The target is a YopX family protein from Clostridium perfringens.

Target sequence: MSRDIKFRIYDTVEKEMFYQEDIAYINFNSGIASIHQENGYDYLINFIGDDGEIMRNTGIKDKNGIEIYEGDIIQFVGDGCKSNGVVKYGIRRPKMINENNELGFYVDWSSELCWRRDLIFWSRKCNVIGNIYKNQELMWRVD

Starting minibinder sequence: DEEKEKILEKLLKALKIVEEKIDELQWDMIYGDKDSFTDEDRKILKILIKIAKAIEKAMEEVESQ

Co-folded model of the target and the binder:
């Protein structure tokens, strides 16, 4: 592990987000995460099935030092521009033969003025304002 | 097929040309000196982004055939 590789898990049934300190273990073979609970009971989330979603920490922090996760909504505000973007992992479209080196974290902007998709470029000027599971109302642009 | 790939290659080339200018303007907007990004640059940036989105949509439609 070259840095602190961290995950968070959203429980789609209970609608709660669990961060690395809440997680006892993750079994990627079975797709099961075990959540620490007060009083010693284990709570299991199947994040490959319908019960949960696993999200990776990007290793990048926003302008205020907040760790950015896959599924976060980041906001840029500056010089007449107020834009929200969703942090995603994958191959940015459009698809092109032999462009596998584009796999990674990127920003999916909803703005008419924000285009660059490289997360590092934006991270120093943006802040995390929520995520797509708990703040769905923020997924569209804010004007 | 081979015709799809030729069309996609040309669209991608056009997209990269547009994106190079977008990247320059976006840098000026975010990190440039106080006077390096004008109202005219803002208008141009909006237009280029619309063009880039249209090229991407065209590529998706070609690929889906």
């Amino acid at each position: 592990m070259s840095r602190d590789i961290k995950f968070r898990i959203y429980d789609t049934v209970e609608k709660e987000m669990f961060y690395q300190e809440d997680i006892a273990y993750i079994n990627f073979n079975s797709g099961i995460a075990s959540i620490h609970q007060e009083n010693g009971y284990d709570y299991l989330i199947n994040f490959i099935g319908d019960d949960g979603e696993i999200m990776r920490n990007t290793g990048i922090k926003d302008k205020n030092g907040i760790e950015i996760y896959e599924g976060d909504i980041i906001q840029f505000v500056g010089d007449g521009c107020k834009s929200n973007g969703v942090v995603k992992y994958g191959i940015r479209r459009p698809k092109m033969i032999n462009e596998n080196n584009e796999l990674g974290f990127y920003v999916d902007w909803s703005s008419e003025l924000c285009w660059r998709r490289d997360l590092i470029f934006w991270s120093r000027k943006c802040n995390v304002i929520g995520n797509i599971y708990k703040n769905q109302e923020l997924m569209w642009r804010v004007d | 097929d081979e015709e799809k790939e030729k069309i996609l290659e040309k669209l991608l080339k056009a997209l990269k040309i547009v994106e190079e200018k977008i990247d320059e303007l976006q840098w000026d907007m975010i990190y440039g000196d106080k006077d390096s990004f004008t109202d005219e640059d803002r208008k141009i940036l909006k237009i280029l982004i619309k063009i880039a989105k249209a090229i991407e949509k065209a590529m998706e439609e070609v690929e889906s055939q």

Every structure and effect described here is computed rather than measured.

## Round 1: Lys46Leu

Lys46, in the binder's second helix, rests against the target's Leu113. With leucine in its place, the design is predicted to bind worse, and the starting sequence remains the template on which edits are made. The variant has no reliable modelled pose, so its contacts cannot explain why a hydrophobic residue fails beside a hydrophobic partner.

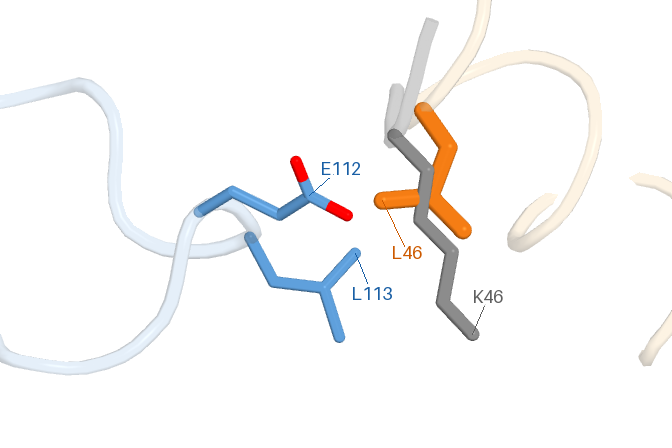
Lys46Leu near the target's Glu112 and Leu113, with the old side chain in gray, the new one in orange and target residues in blue. The close-ups each come from a single predicted structure, whose polar contacts are dashed; the text follows the consensus of the predictions, so the two can differ.

## Round 2: Gln26Met and Glu56Ala

Gln26, in the binder's first helix, hydrogen-bonds to the target backbone at Leu113 and Trp115 and lies among Cys114, Arg116, Phe121 and Trp122. Glu56, in the second helix, touches the target's Trp115. When they become methionine and alanine, predicted affinity falls sharply, and both edits are dropped. No dependable pose emerges. Methionine cannot reproduce the amide's hydrogen bonds and alanine offers the tryptophan less surface, so either loss could be responsible.

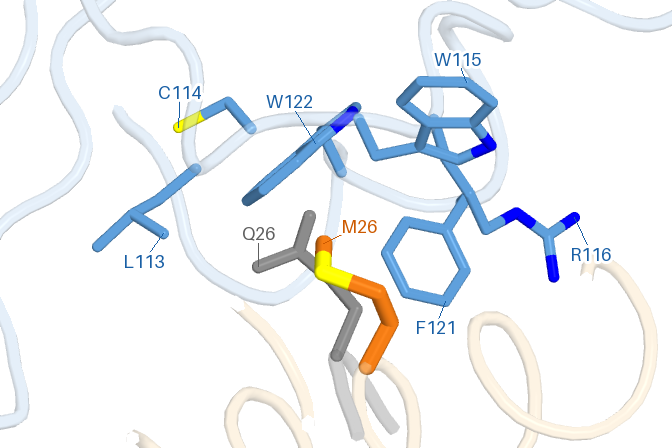
Gln26Met among the target's Leu113, Cys114, Trp115, Arg116, Phe121 and Trp122.

## Round 3: Glu19Phe and Lys53Tyr

Aromatic rings replace two binder residues that touch the target's Trp115. Glu19, in the first helix, also hydrogen-bonds to that tryptophan, while Lys53, in the second, bonds to the target backbone at Ser111. The predicted effect is negative, and the template stands. The binder's placement is uncertain, but the rings may offer too little to make up for the original polar contacts.

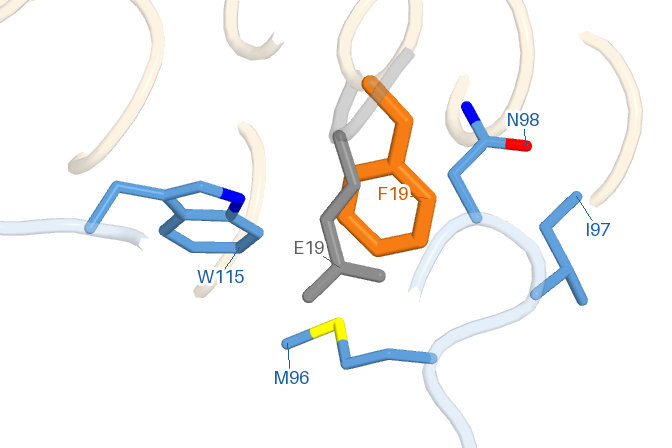
Glu19Phe with the target's Met96, Ile97, Asn98 and Trp115.

## Round 4: Glu19Val and Ile30Glu

Valine now replaces Glu19, the partner of the target's Trp115. Glutamate replaces Ile30, a first-helix residue nestled against the target's Phe76, Phe121, Trp122 and Lys125. The modelled interface deteriorates severely, leaving no trustworthy pose, and neither edit is kept. A carboxylate is probably costly to bury among aromatic rings, though valine's inability to hydrogen-bond through its side chain may also contribute.

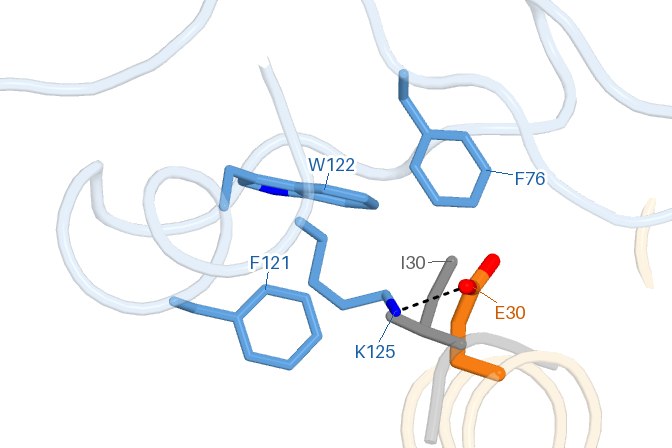
Ile30Glu beside the target's Phe76, Phe121, Trp122 and Lys125.

## Round 5: Ile30Asp and Lys53Ser

Ile30Asp puts a shorter acid at the same aromatic patch, and Lys53Ser shortens the side chain that reaches the target's Ser111 and Trp115. This design is predicted to bind far worse and is discarded. It cannot be placed with confidence. Both acids at position 30 accompany large losses, which suggests that the patch prefers a nonpolar partner, although neither is tested alone.

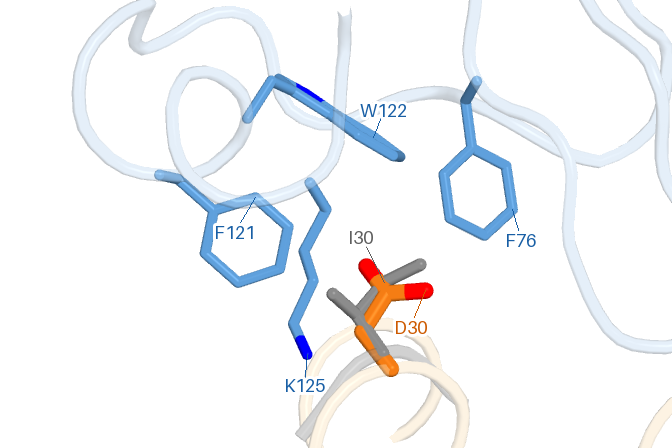
Ile30Asp, laid onto the template's pose, with the target's Phe76, Phe121, Trp122 and Lys125.

## Round 6: Lys46Ile and Glu60Gln

Isoleucine replaces Lys46 beside the target's Leu113, and glutamine replaces Glu60, a second-helix residue with no steady target contact. Predicted affinity falls, so the template is unchanged. Again the pose is unresolved. Together with Lys46Leu, the result hints that lysine's charge or flexibility matters here, though Glu60Gln may share the blame.

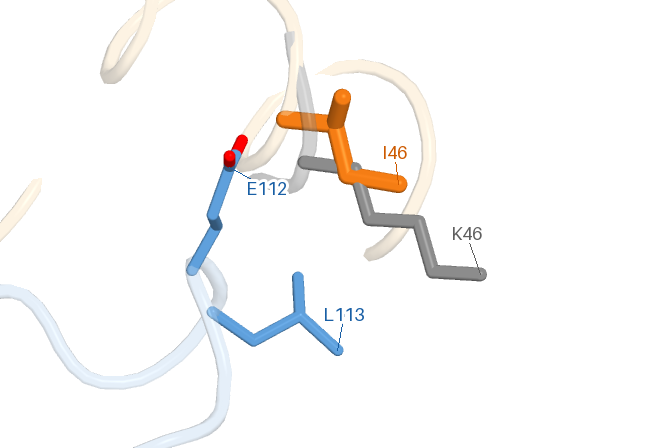
Lys46Ile near the target's Glu112 and Leu113.

## Round 7: Ile49Val and Lys53Arg

Ile49, in the second helix, lies against the target's Leu113 and Trp115, and Lys53 contacts the target's Trp115 and Ser111 backbone. Changing them to valine and arginine is computed to be favorable, and the variant becomes the template.

Val49 keeps both neighbors and adds the target's Glu112. Arg53 stays against the target's Trp115 and bonds to the backbone of Trp109, despite approaching the like charges of the target's Arg117 and Arg141. The smaller valine may let the helix settle, and the longer arginine may reach the backbone more easily, but their contributions cannot be separated.

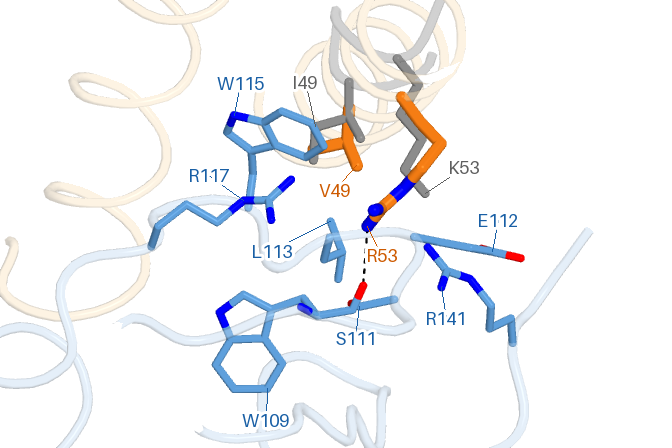
Ile49Val and Lys53Arg with the target's Trp109, Ser111, Glu112, Leu113, Trp115, Arg117 and Arg141.

## Round 8: Glu56Gln

In the new template, Glu56 touches the target's Trp115 and forms a salt bridge with its Arg117. Glutamine preserves the shape but removes the charge. The predicted effect is strongly negative, and glutamate stays. No reliable pose remains, yet so small a chemical change points to the charge itself, which may also ease repulsion between the binder's Arg53 and the target's Arg117.

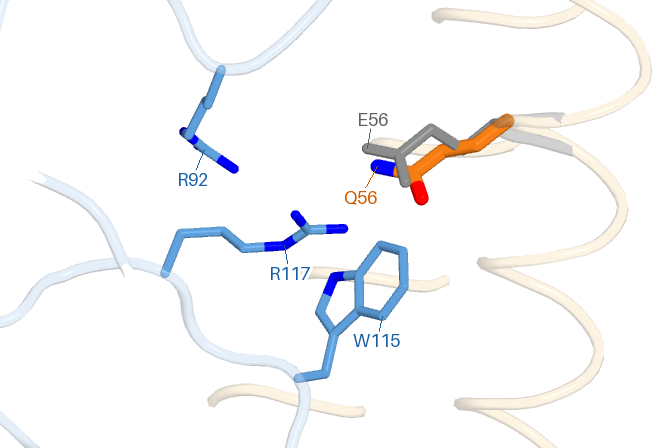
Glu56Gln, laid onto the template's pose, with the target's Arg92, Trp115 and Arg117.

## Round 9: Glu60Asp

This edit shortens the binder's Glu60, which has no lasting partner on the target. Predicted affinity is essentially unchanged, and the edit is not carried forward. Asp60 touches the target's Pro94, a contact that appears to add little.

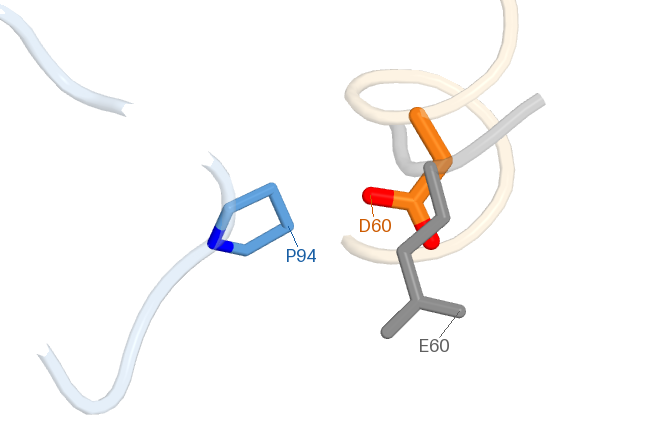
Glu60Asp beside the target's Pro94.

## Round 10: Asp23Asn and Leu45Val

Asp23, in the first helix, lies against the target's Arg116, and Leu45, in the second, against the target's Leu113. With asparagine and valine in their places, the modelled interface deteriorates greatly, and the pair is rejected. The complex is too uncertain to inspect. Lost attraction to the arginine and a shorter reach toward the leucine are both plausible causes.

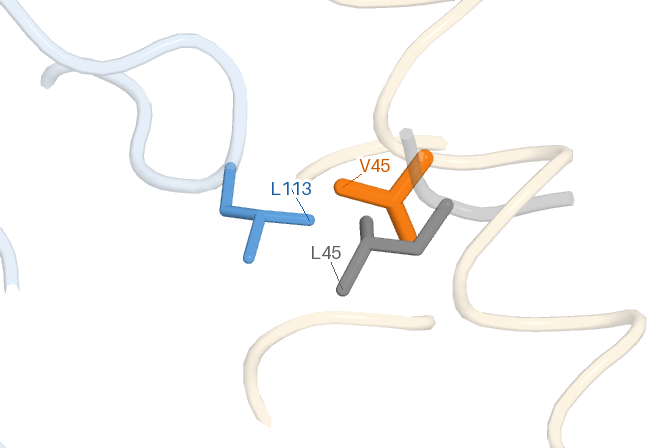
Leu45Val beside the target's Leu113.

## Round 11: Asp23His and Tyr31Gly

Histidine replaces Asp23 beside the target's Arg116. Glycine replaces Tyr31, a first-helix residue that leans on the target's Phe121 and Lys125 and hydrogen-bonds to the Phe121 backbone. The design is predicted to bind worse and is set aside.

His23 still touches the target's Arg116, but the binder's Gln26 no longer does, and Gly31 makes no steady contact. Removing the tyrosine is a likely cost, and glycine may also loosen the helix, although an effect of histidine cannot be excluded.

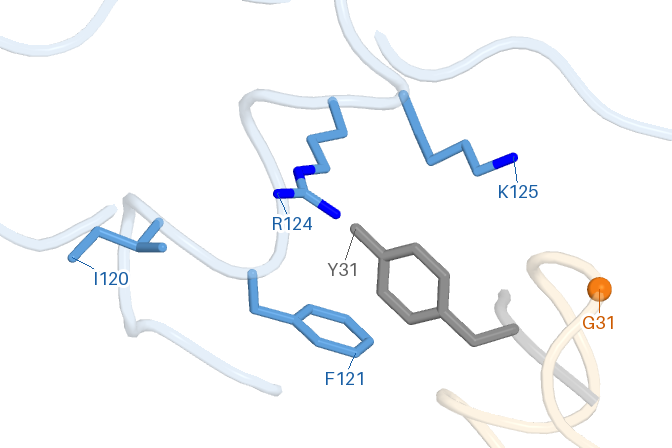
Tyr31Gly with the target's Ile120, Phe121, Arg124 and Lys125.

## Round 12: Asp23Ala

Here Asp23, the neighbor of the target's Arg116, is changed alone, to alanine. Predicted affinity falls steeply, and the template keeps aspartate. The variant has no well-defined pose. A polar side chain able to meet the arginine seems valuable in this template, but charge may not be the whole explanation, since the histidine variant holds its pose and loses less.

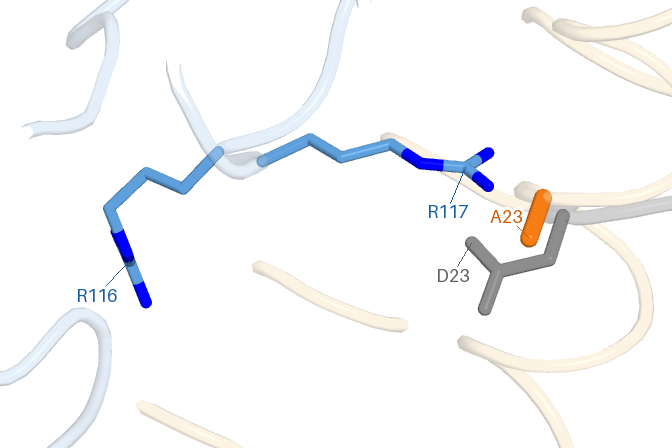
Asp23Ala near the target's Arg116 and Arg117.

## Round 13: Ile30Val

Valine trims one carbon from Ile30, which sits against the target's Phe76, Phe121, Trp122 and Lys125. The modelled interface improves, and the edit enters the template. Val30 has the same neighbors, so the contacts alone do not explain the gain. It may fit more comfortably while keeping the nonpolar character that glutamate and aspartate lack.

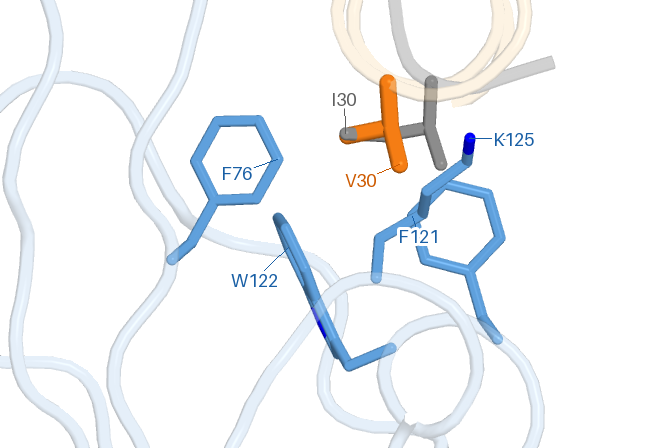
Ile30Val among the target's Phe76, Phe121, Trp122 and Lys125.

## Round 14: Glu24Pro, Met29Tyr and Glu60Asp

Tyrosine replaces Met29, which in this template reaches from the first helix to the target's Phe76 and Asp79. Proline replaces Glu24 in the same helix, and aspartate replaces Glu60; neither glutamate has a steady target contact. Predicted affinity rises, and all three edits pass into the template.

Tyr29 lies against the target's Phe76, Gly78 and Leu113 and hydrogen-bonds to the Gly78 backbone. Asp60 forms a salt bridge with the target's Arg93, while Pro24 finds no partner. Elsewhere, the binder's Leu15, Lys46 and Arg53 gain contacts with the target's Trp115, Glu112 and Cys114 backbone, respectively. The binder's Phe37 leaves the target's Asp79, and Asp23 loses its contact with the target's Arg116, including a salt bridge present in the preceding template.

Tyrosine's combination of ring and hydroxyl is a plausible source of the gain, but it is not isolated. Proline may reshape the helix, and Glu60Asp, neutral on its own earlier, may count in this setting.

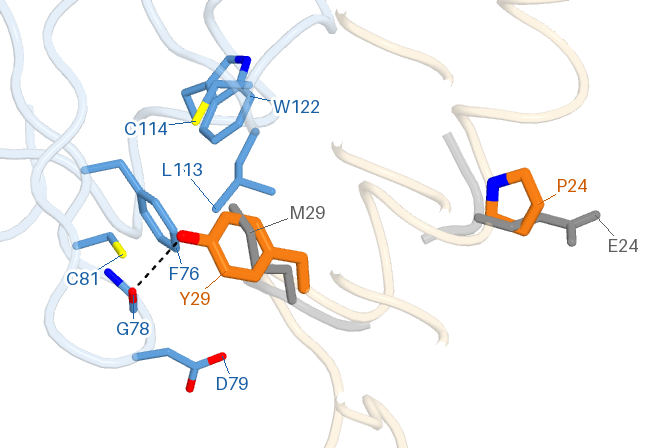
Met29Tyr and Glu24Pro with the target's Phe76, Gly78, Asp79, Cys81, Leu113, Cys114 and Trp122.

## Round 15: Glu9Lys

This edit reverses the charge of Glu9, which sits early in the first helix without a steady target contact. The predicted effect is about neutral, and the template is retained. Lys9 likewise engages nothing, and a salt bridge between the binder's Glu63 and the target's Arg93 disappears at little apparent cost.

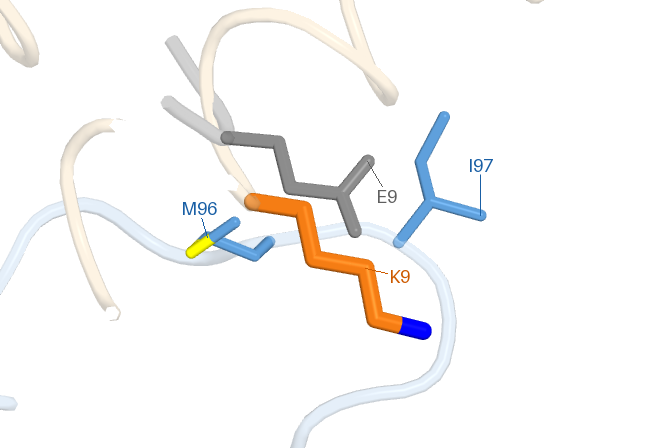
Glu9Lys with the target's Met96 and Ile97.

## Round 16: Glu5Asp and Tyr31Arg

Aspartate replaces Glu5, near the binder's amino terminus and without a regular partner. Arginine replaces Tyr31, which contacts the target's Phe121 and Lys125. The pair is computed to be unfavorable and is not adopted.

Asp5 only grazes the target's Ile97, and Arg31 holds no steady contact. The binder also loses the hydrogen bond from Tyr29 to the target's Gly78, along with the packing of Val49 and Glu56 against the target's Leu113 and Trp115, respectively. As in round 11, Tyr31 appears to help seat the binder, though in both rounds a second edit clouds the inference.

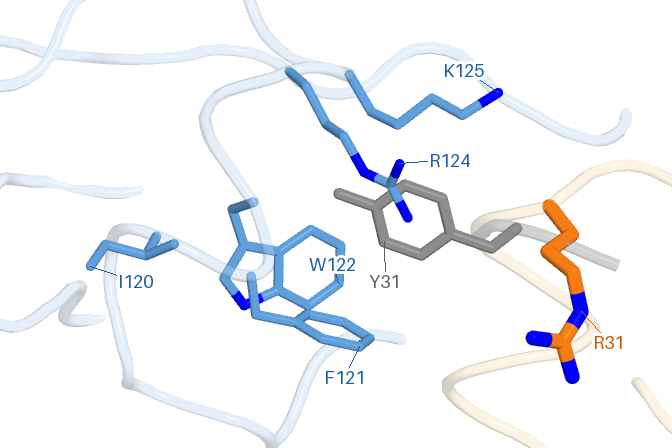
Tyr31Arg with the target's Ile120, Phe121, Trp122, Arg124 and Lys125.

## The final design

The best design is the template from round 14, which is predicted to bind far better than the starting sequence and has a confidently modelled interface. It carries Glu24Pro, Met29Tyr, Ile30Val, Ile49Val, Lys53Arg and Glu60Asp.

Final sequence: DEEKEKILEKLLKALKIVEEKIDPLQWDYVYGDKDSFTDEDRKILKILVKIARAIEKAMDEVESQ

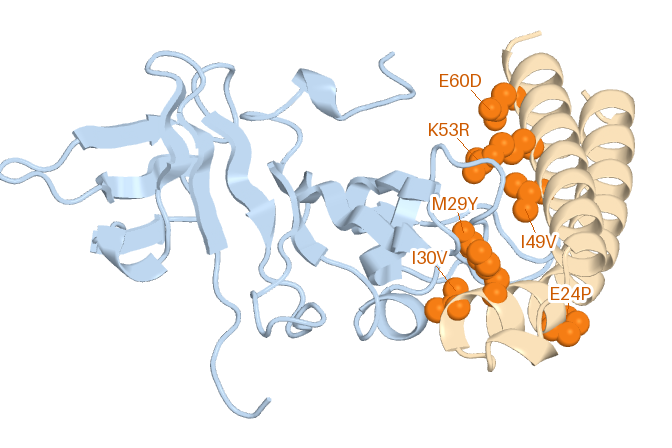
The final complex, with the target in pale blue, the binder in pale orange and side chains that differ from the start as orange spheres.

## What the predictions favor

The predictions favor two helices that surround the target's Trp115, using Leu15, Glu19 and Ile22 from one and Val49, Ala52, Arg53 and Glu56 from the other. The binder's Arg42, Leu45 and Lys46 help cover the target's Leu113. At the target's aromatic patch of Phe76, Phe121 and Trp122, the preferred arrangement is a small nonpolar residue, valine, at binder position 30, flanked by tyrosines at 29 and 31 that both pack and hydrogen-bond.

Polar side chains complete the fit. The binder's Gln26 and Arg53 bond to the target backbone, Lys46 pairs with the target's Glu112, and an acid at position 56, facing the target's Arg117, is the clearest charge preference. Asp23 matters in an earlier template, though its contact is absent from the final model. The peripheral positions 9 and 60 tolerate the single edits tried.

The predictions argue against neutralizing Glu56, cutting Asp23 to alanine, or placing a branched hydrophobic residue at 46. With less certainty, because the evidence comes from paired edits, they also disfavor acids at 30, removal of Tyr31, and nonpolar replacements for Glu19 or Gln26.